The target was a PTS EIIB type-3 domain-containing protein from Clostridium.

Target sequence: MKKVLVMCKGTGQSIAFKKATLEFAEKNTLDIEWIFANENQYGEIVEKDNIDLVLISPEMLVVDAKVKKDLDLKGIKYYSAKGSDFGLRRIDTIVTAIKPLLG

Starting minibinder sequence: GLDEYERELREALEEARRSGNPEALAIAEAFRDGLAMARDPESRRKLEEADEEAARENPEYARRSRGRPAPPEEYLRQMSRQYLAVIRRRAAEQ

This is the structural model for those sequences.
């Protein structure tokens, strides 16, 4: 099972994104464990768990460059979700984009 | 309103293009995407419905969000602050 860490801030948009993602994953029987965390939580998670990909939400703009540098140093793959894909909950589009990165 | 953010976007895009800074360009493009969603009535409605559903289903979020602006405007406000900070930093470095 692949592990995807979604970095988000607990806004209404990210709460709705989480619900839509888990519903899509269940409906389509995706072999992905979804973990949701903010910029203060992700560091411990990537050190403790074997994270296959970090999905960076548009909410992370302030810390985006810092997070990408940190993940590059750790050899962890990432994908920055397009704002419209995230906000409009285009989960199929996002999953299609990240699947090749999961190996 | 949205007209204020459109002016900020035009200024940000011009400065980002002039600077050639990849981070500034990425932020300016994110700003453009957010504004396009806010201008599109159907996209705006979907974003507002998502926020209303989140508040209805999550009491902690409902308490935290009371009195806050609509999600598209909050997104744009956050983005404009971050972009201006990046531009100022890069300008000071030149």
């Amino acid at each position: 099972m692949k592990k995807v860490l979604v970095m988000c801030k607990g806004t209404g948009q990210s709460i709705a994104f989480k619900k839509a993602t888990l519903e899509f994953a269940e409906k389509n029987t995706l072999d992905i464990e979804w973990i949701f965390a903010n910029e203060n939580q992700y560091g411990e998670i990537v050190e403790k768990d074997n994270i296959d990909l970090v999905l960076i939400s548009p909410e992370m703009l302030v810390v985006d460059a810092k997070v990408k540098k940190d993940l590059d140093l750790k050899g962890i793959k990432y994908y920055s979700a397009k704002g419209s894909d995230f906000g409009l909950r285009r989960i199929d589009t996002i999953v299609t984009a990240i699947k090749p990165l999961l190996g | 309103g949205l007209d204020e953010y459109e002016r900020e976007l035009r200024e940000a895009l011009e400065e980002a293009r002039r600077s050639g800074n990849p981070e500034a360009l990425a932020i300016a493009e994110a700003f453009r995407d957010g504004l396009a969603m806010a201008r599109d009535p159907e996209s705006r409605r979907k974003l507002e419905e998502a926020d209303e559903e989140a508040a209805r289903e999550n009491p902690e979020y409902a308490r935290r969000s009371r009195g806050r602006p609509a999600p598209p405007e909050e997104y744009l406000r956050q983005m404009s602050r971050q972009y201006l900070a990046v531009i100022r930093r890069r300008a000071a470095e030149q």

All structures and binding effects described here were computed, and none was measured.

## Design 1

D3E, I27T and A70V together were predicted to strengthen binding. Binder positions 3 and 70 made no lasting target contact, and Thr27 only grazed the target's Leu61, where isoleucine had packed. That leucine instead met Tyr83 and Val86 on binder helix 5, and its backbone hydrogen-bonded to Arg90. This rearrangement may explain the gain, though no single mutation can be credited. The variant became the working design.

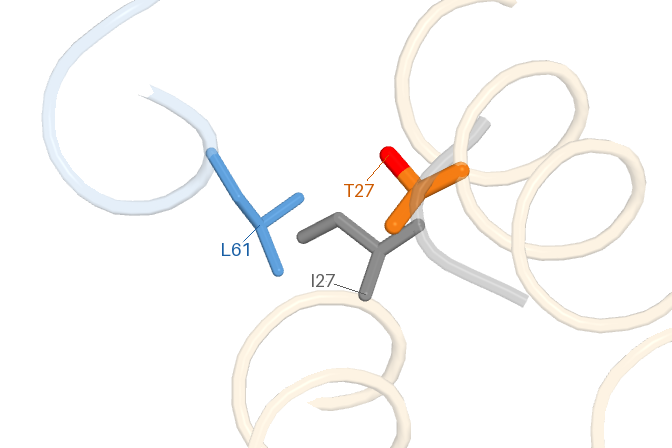
I27T beside target Leu61, with the old side chain gray, the new one orange and the target residue blue. Dashes in these pictures mark polar contacts in a single prediction; only those that persist from model to model count as bonds in the text.

## Design 2

A54V, E57R and R90L left predicted binding essentially unchanged. On helix 3, Val54 kept alanine's contacts with target Gly12 and Ile15 and added Ala16. Arg57 traded a salt bridge to target Lys19 for a like-charge pairing, and Leu90 gave up the bridge to target Asp64. Either the extra packing compensated or these bridges mattered little. The mutations were not kept.

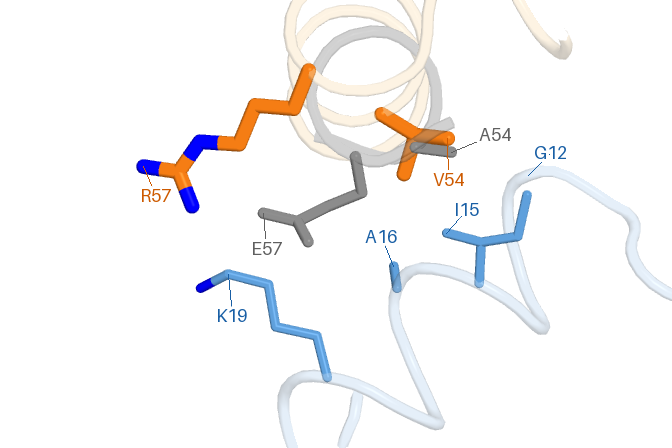
A54V and E57R with target Gly12, Ile15, Ala16 and Lys19.

## Design 3

L47N, A50Y and Y61W brought a large predicted loss, and the binder could not be placed reliably. Its Leu47 had rested against target Gln13, Gly87 and Leu88, while Ala50 and Tyr61 lay by target Gly12. Polar asparagine may have spoiled the leucine's packing, or the larger rings may have crowded the target backbone.

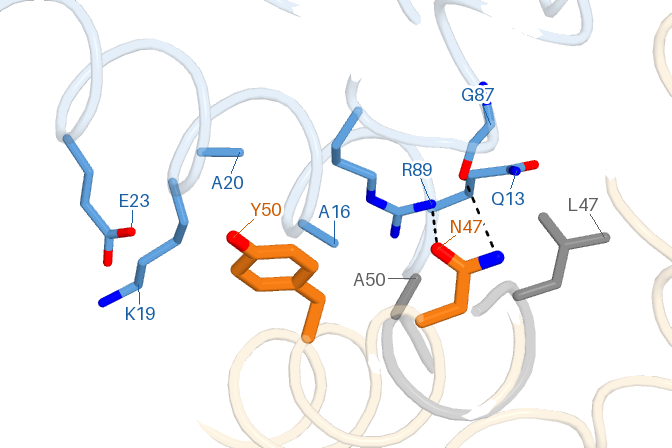
A50Y and L47N amid target residues including Gln13, Ala16, Gly87 and Arg89.

## Design 4

E23T, R64L and V86E were predicted to weaken binding greatly, leaving no trustworthy complex. The binder's Glu23 and Arg64 had only brushed the target, whereas Val86 had packed against target Leu61. A charge beside that hydrophobic side chain was the likeliest problem, although it was not tested alone.

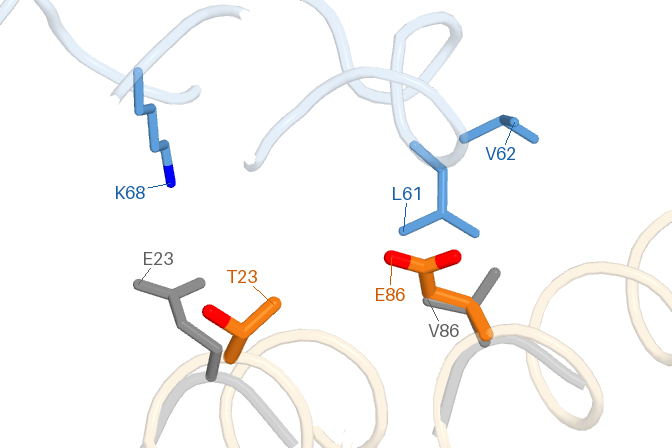
V86E and E23T with target Leu61, Val62 and Lys68.

## Design 5

With D51Q, A54L and R90N came another large predicted loss, and an uncertain binding mode. Binder Asp51 had skimmed target Gly12, and Ala54 had sat against Gly12 and Ile15. Since design 2 had tolerated Val54 and the removal of Arg90, leucine may have exceeded the room at position 54.

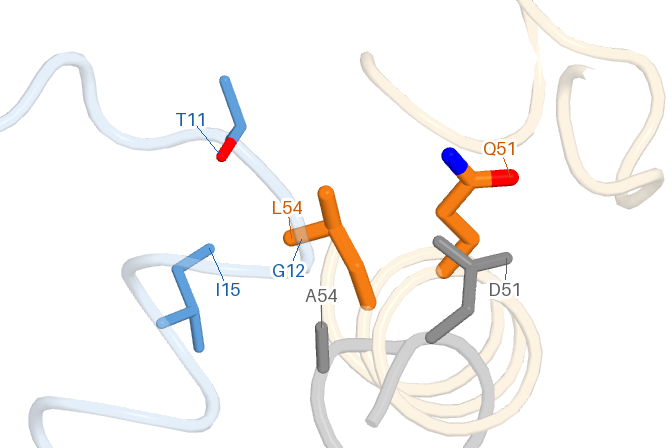
A54L and D51Q near target Thr11, Gly12 and Ile15.

## Design 6

S43Y, E49K and E57M, all on helix 3, were predicted to weaken binding sharply. Met57 still lay against target Lys19 but could not form a salt bridge, and Lys49 lost glutamate's faint contact with target Arg89. Tyr43 covered target Gly87 and Leu88 while binder Leu47 lost both, suggesting that the ring displaced useful packing.

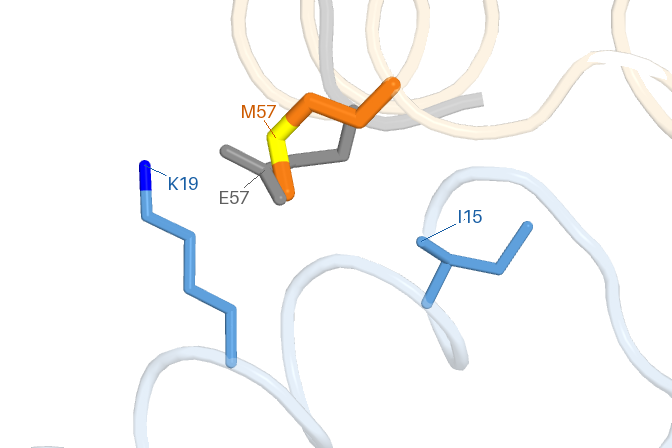
E57M with target Ile15 and Lys19.

## Design 7

The combination of M37S, E57D and Y61S gave a large predicted loss, with no dependable docking. Each shortened a contacting side chain: Met37 had covered target Gly83, Ser84 and Leu88, Glu57 had paired with target Lys19, and Tyr61 had covered target Gly12 and Ile15. The serines probably removed too much nonpolar surface.

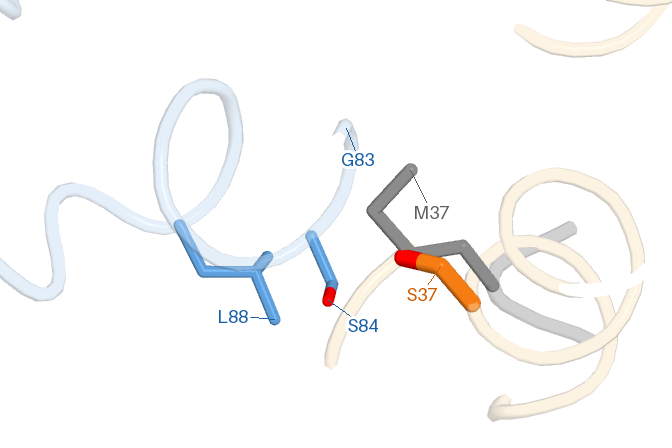
M37S, laid onto the earlier design's pose, with target Gly83, Ser84 and Leu88.

## Design 8

Predicted binding fell steeply with Y61L, V86F and R89L, and the binder's position became uncertain. Its Arg89 had made no stable contact, so suspicion fell on the other sites. Leucine lacked tyrosine's flat face for target Gly12, and phenylalanine may have been too bulky against target Leu61.

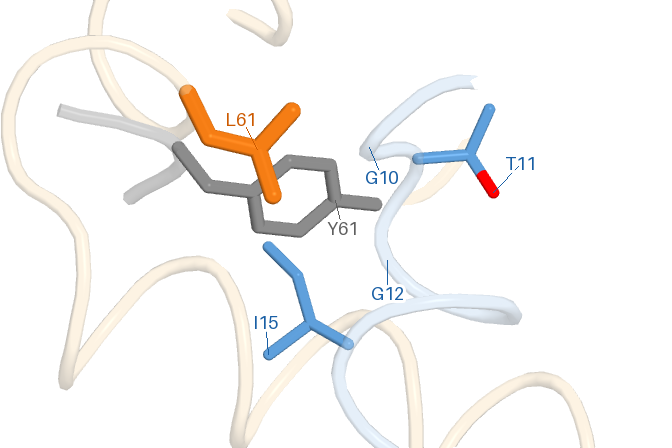
Y61L with target Gly10, Thr11, Gly12 and Ile15.

## Design 9

E23V, A50L and Y61F also produced a large predicted loss and no reliable complex. Phenylalanine kept the ring but lacked the hydroxyl, tyrosine's likely means of hydrogen-bonding to the target's Gly12 backbone in some designs. Crowding was equally plausible, since leucine replaced a small alanine lying near target Gly12, Ala16 and Arg89.

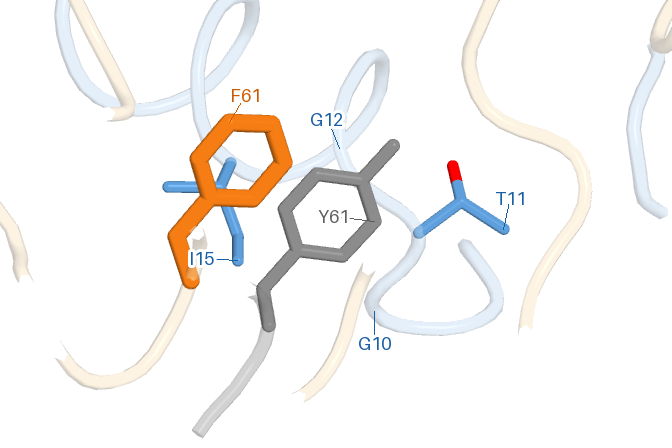
Y61F beside target Gly10, Thr11, Gly12 and Ile15.

## Design 10

E53D, N58D and R90Y made no appreciable difference to predicted binding. The shorter Asp53 no longer reached target Lys19, while Asp58, in a binder loop, stayed against target Ile15. Tyr90 replaced the salt bridge to target Asp64 with a hydrogen bond and leaned on Ala65, and binder Tyr61 regained its bond to target Gly12. Gains and losses apparently balanced, and the working design stood.

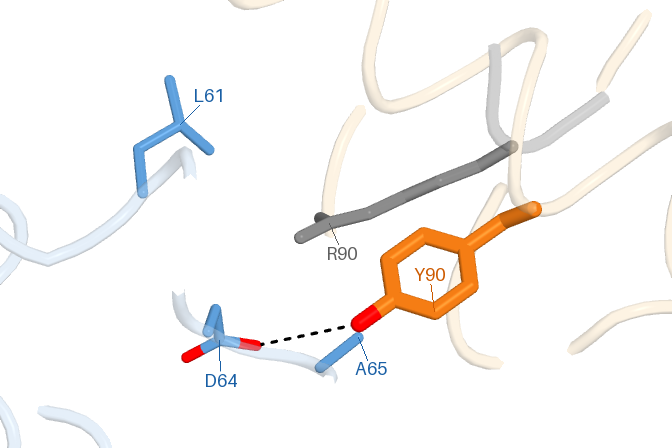
R90Y with target Leu61, Asp64 and Ala65.

## Design 11

K46L, N58D and Q82A were predicted to weaken binding severely, and no convincing pose emerged. Binder Lys46 had contacted target Leu88 and Arg89, and Gln82 had lain across target Leu61 and Val62. Because N58D had been tolerated in design 10, the changed lysine or the truncated glutamine seemed more likely responsible.

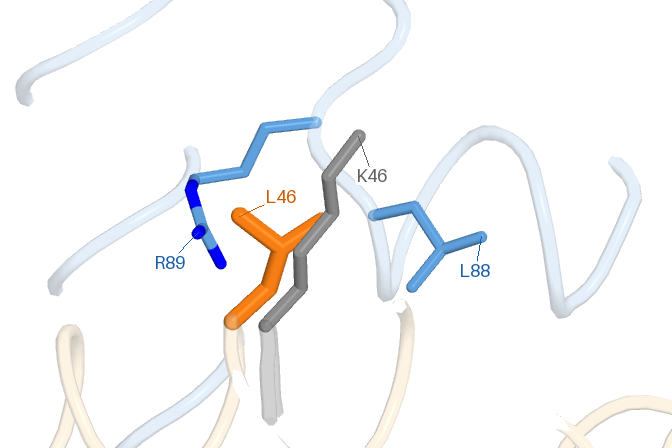
K46L, superimposed on the earlier design's pose, with target Leu88 and Arg89.

## Design 12

A38G, K46L and Q82E led to a predicted loss. Binder position 38 stayed clear of the target. Leu46 preserved both the packing on target Leu88 and the hydrogen bond to Arg89, which used the binder's backbone. Glu82, however, left target Val62 and scarcely reached Leu61, suggesting that a charge suited this hydrophobic patch poorly.

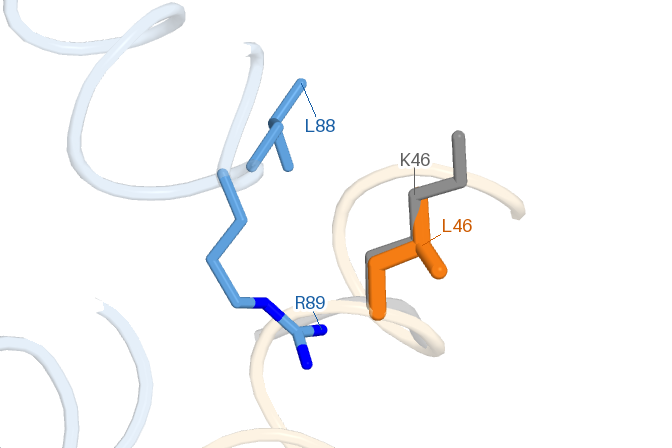
K46L beside target Leu88 and Arg89.

## Design 13

For E49Y, N58F and R90Y, the predicted loss was large. Tyr90 again engaged target Asp64 and Ala65, Phe58 stayed on target Ile15, and Tyr49 found no lasting partner. Binder Leu47 slipped off target Leu88. Comparison with design 10, which shared R90Y, pointed toward the aromatics at 49 and 58, but the contacts did not explain so large a drop.

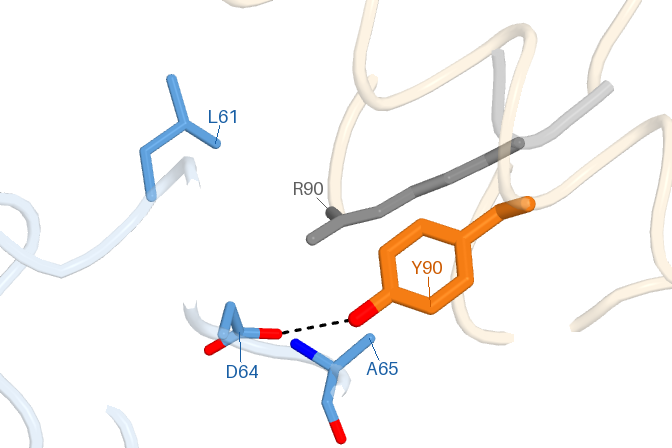
R90Y near target Leu61, Asp64 and Ala65.

## Design 14

K46L, E57N and R90E were predicted to weaken binding. Leu46 again kept lysine's contacts, but Asn57 lost the salt bridge to target Lys19, and Glu90 left the interface, perhaps repelled by target Asp64. Binder Gln82 also came away from target Leu61 and Val62. That may have mattered more, since design 2 had lost the same bridges without a net penalty.

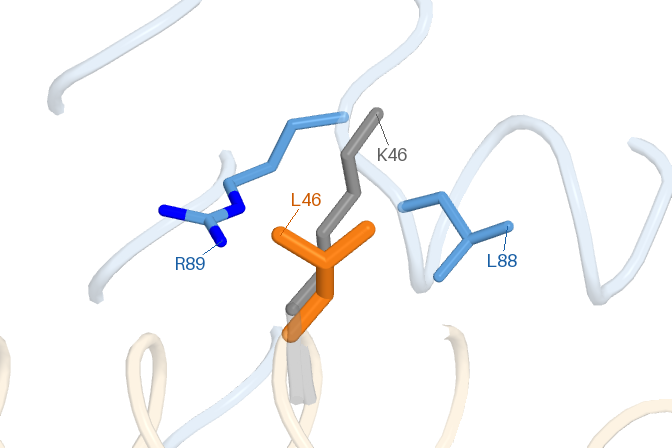
K46L with target Leu88 and Arg89.

## Design 15

F31L, G34I and A38G, all on helix 2, yielded a large predicted gain. Only Ile34 reached the target, lightly touching Gly83 where glycine had made no steady contact. Elsewhere, binder Thr27 settled onto target Leu61, Tyr61 reached target Thr11, and the Leu47 backbone hydrogen-bonded to target Gln13, although Leu47 and Gln82 lost some packing. Repacking of helix 2 may have reseated the binder, but the contacts alone did not account for the size of the gain. This became the working design.

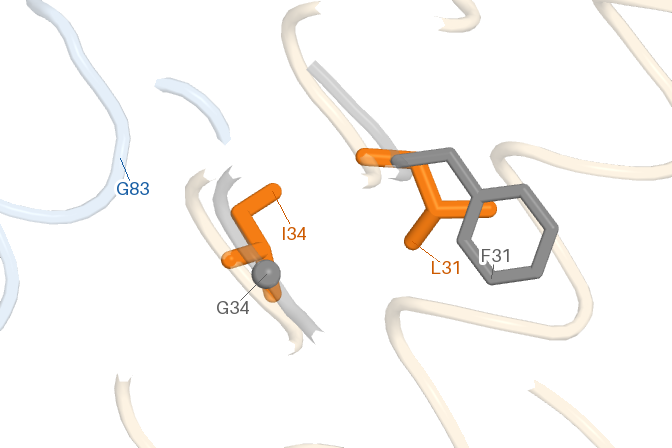
G34I and F31L with target Gly83.

## Design 16

Adding T27I, L31W and K46L resulted in a predicted loss. Ile27 met target Leu61 more loosely than threonine had, Trp31 remained outside the interface, and Leu46 kept the existing contacts. On helix 5, Tyr75 and Met79 both lost target Glu59. Restoring isoleucine at 27 and an aromatic at 31 may have shifted the binder's helices relative to each other.

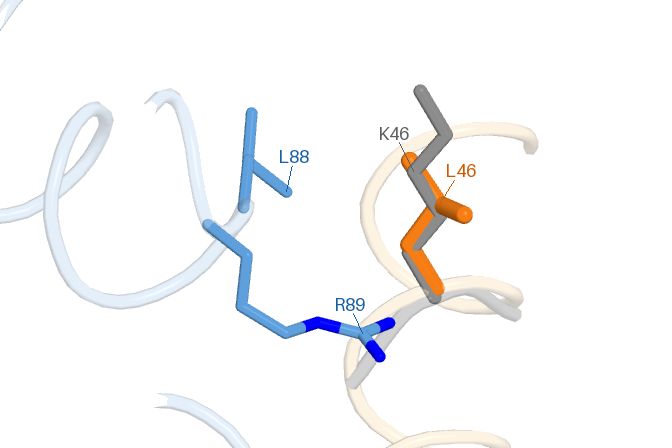
K46L next to target Leu88 and Arg89.

## The final design

Design 15 was the best overall, predicted to bind far more strongly than the start. It carried D3E, I27T, F31L, G34I, A38G and A70V.

Final sequence: GLEEYERELREALEEARRSGNPEALATAEALRDILAMGRDPESRRKLEEADEEAARENPEYARRSRGRPVPPEEYLRQMSRQYLAVIRRRAAEQ

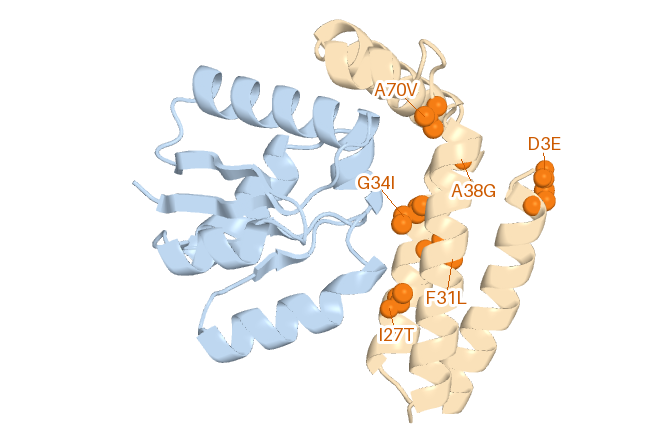
The final complex, with the target pale blue, the binder pale orange and side chains that differ from the start as orange spheres.

## What this target wants

The predictions favored a close fit to the target's Gly10 to Ile15 stretch: tyrosine at binder position 61 for packing and a backbone hydrogen bond, Arg64 reaching the target's Gly10 backbone, and small residues at 50 and 54. Every design that replaced Tyr61 fared much worse, though always with other mutations present.

The target's Ser84 to Leu88 stretch suited nonpolar binder residues, Met37 and Leu47, along with a small Ser43 and hydrogen bonds from Asp33. The target's hydrophobic Leu61 and Val62 favored uncharged partners, namely Thr27, Gln82, Tyr83 and Val86, while binder Tyr75 and Met79 held target Glu59. Acidic residues facing target Lys19, and Arg90 facing target Asp64, complemented those charges but appeared more replaceable.

The predictions argued against acids at binder positions 82 and 86, bulky additions along helix 3, and trimming the main packing residues, with the caveat that all were tested in combinations. They favored Leu31, Ile34 and Gly38 as a set on helix 2, positions that hardly touched the target but may have governed how the contacting residues were presented.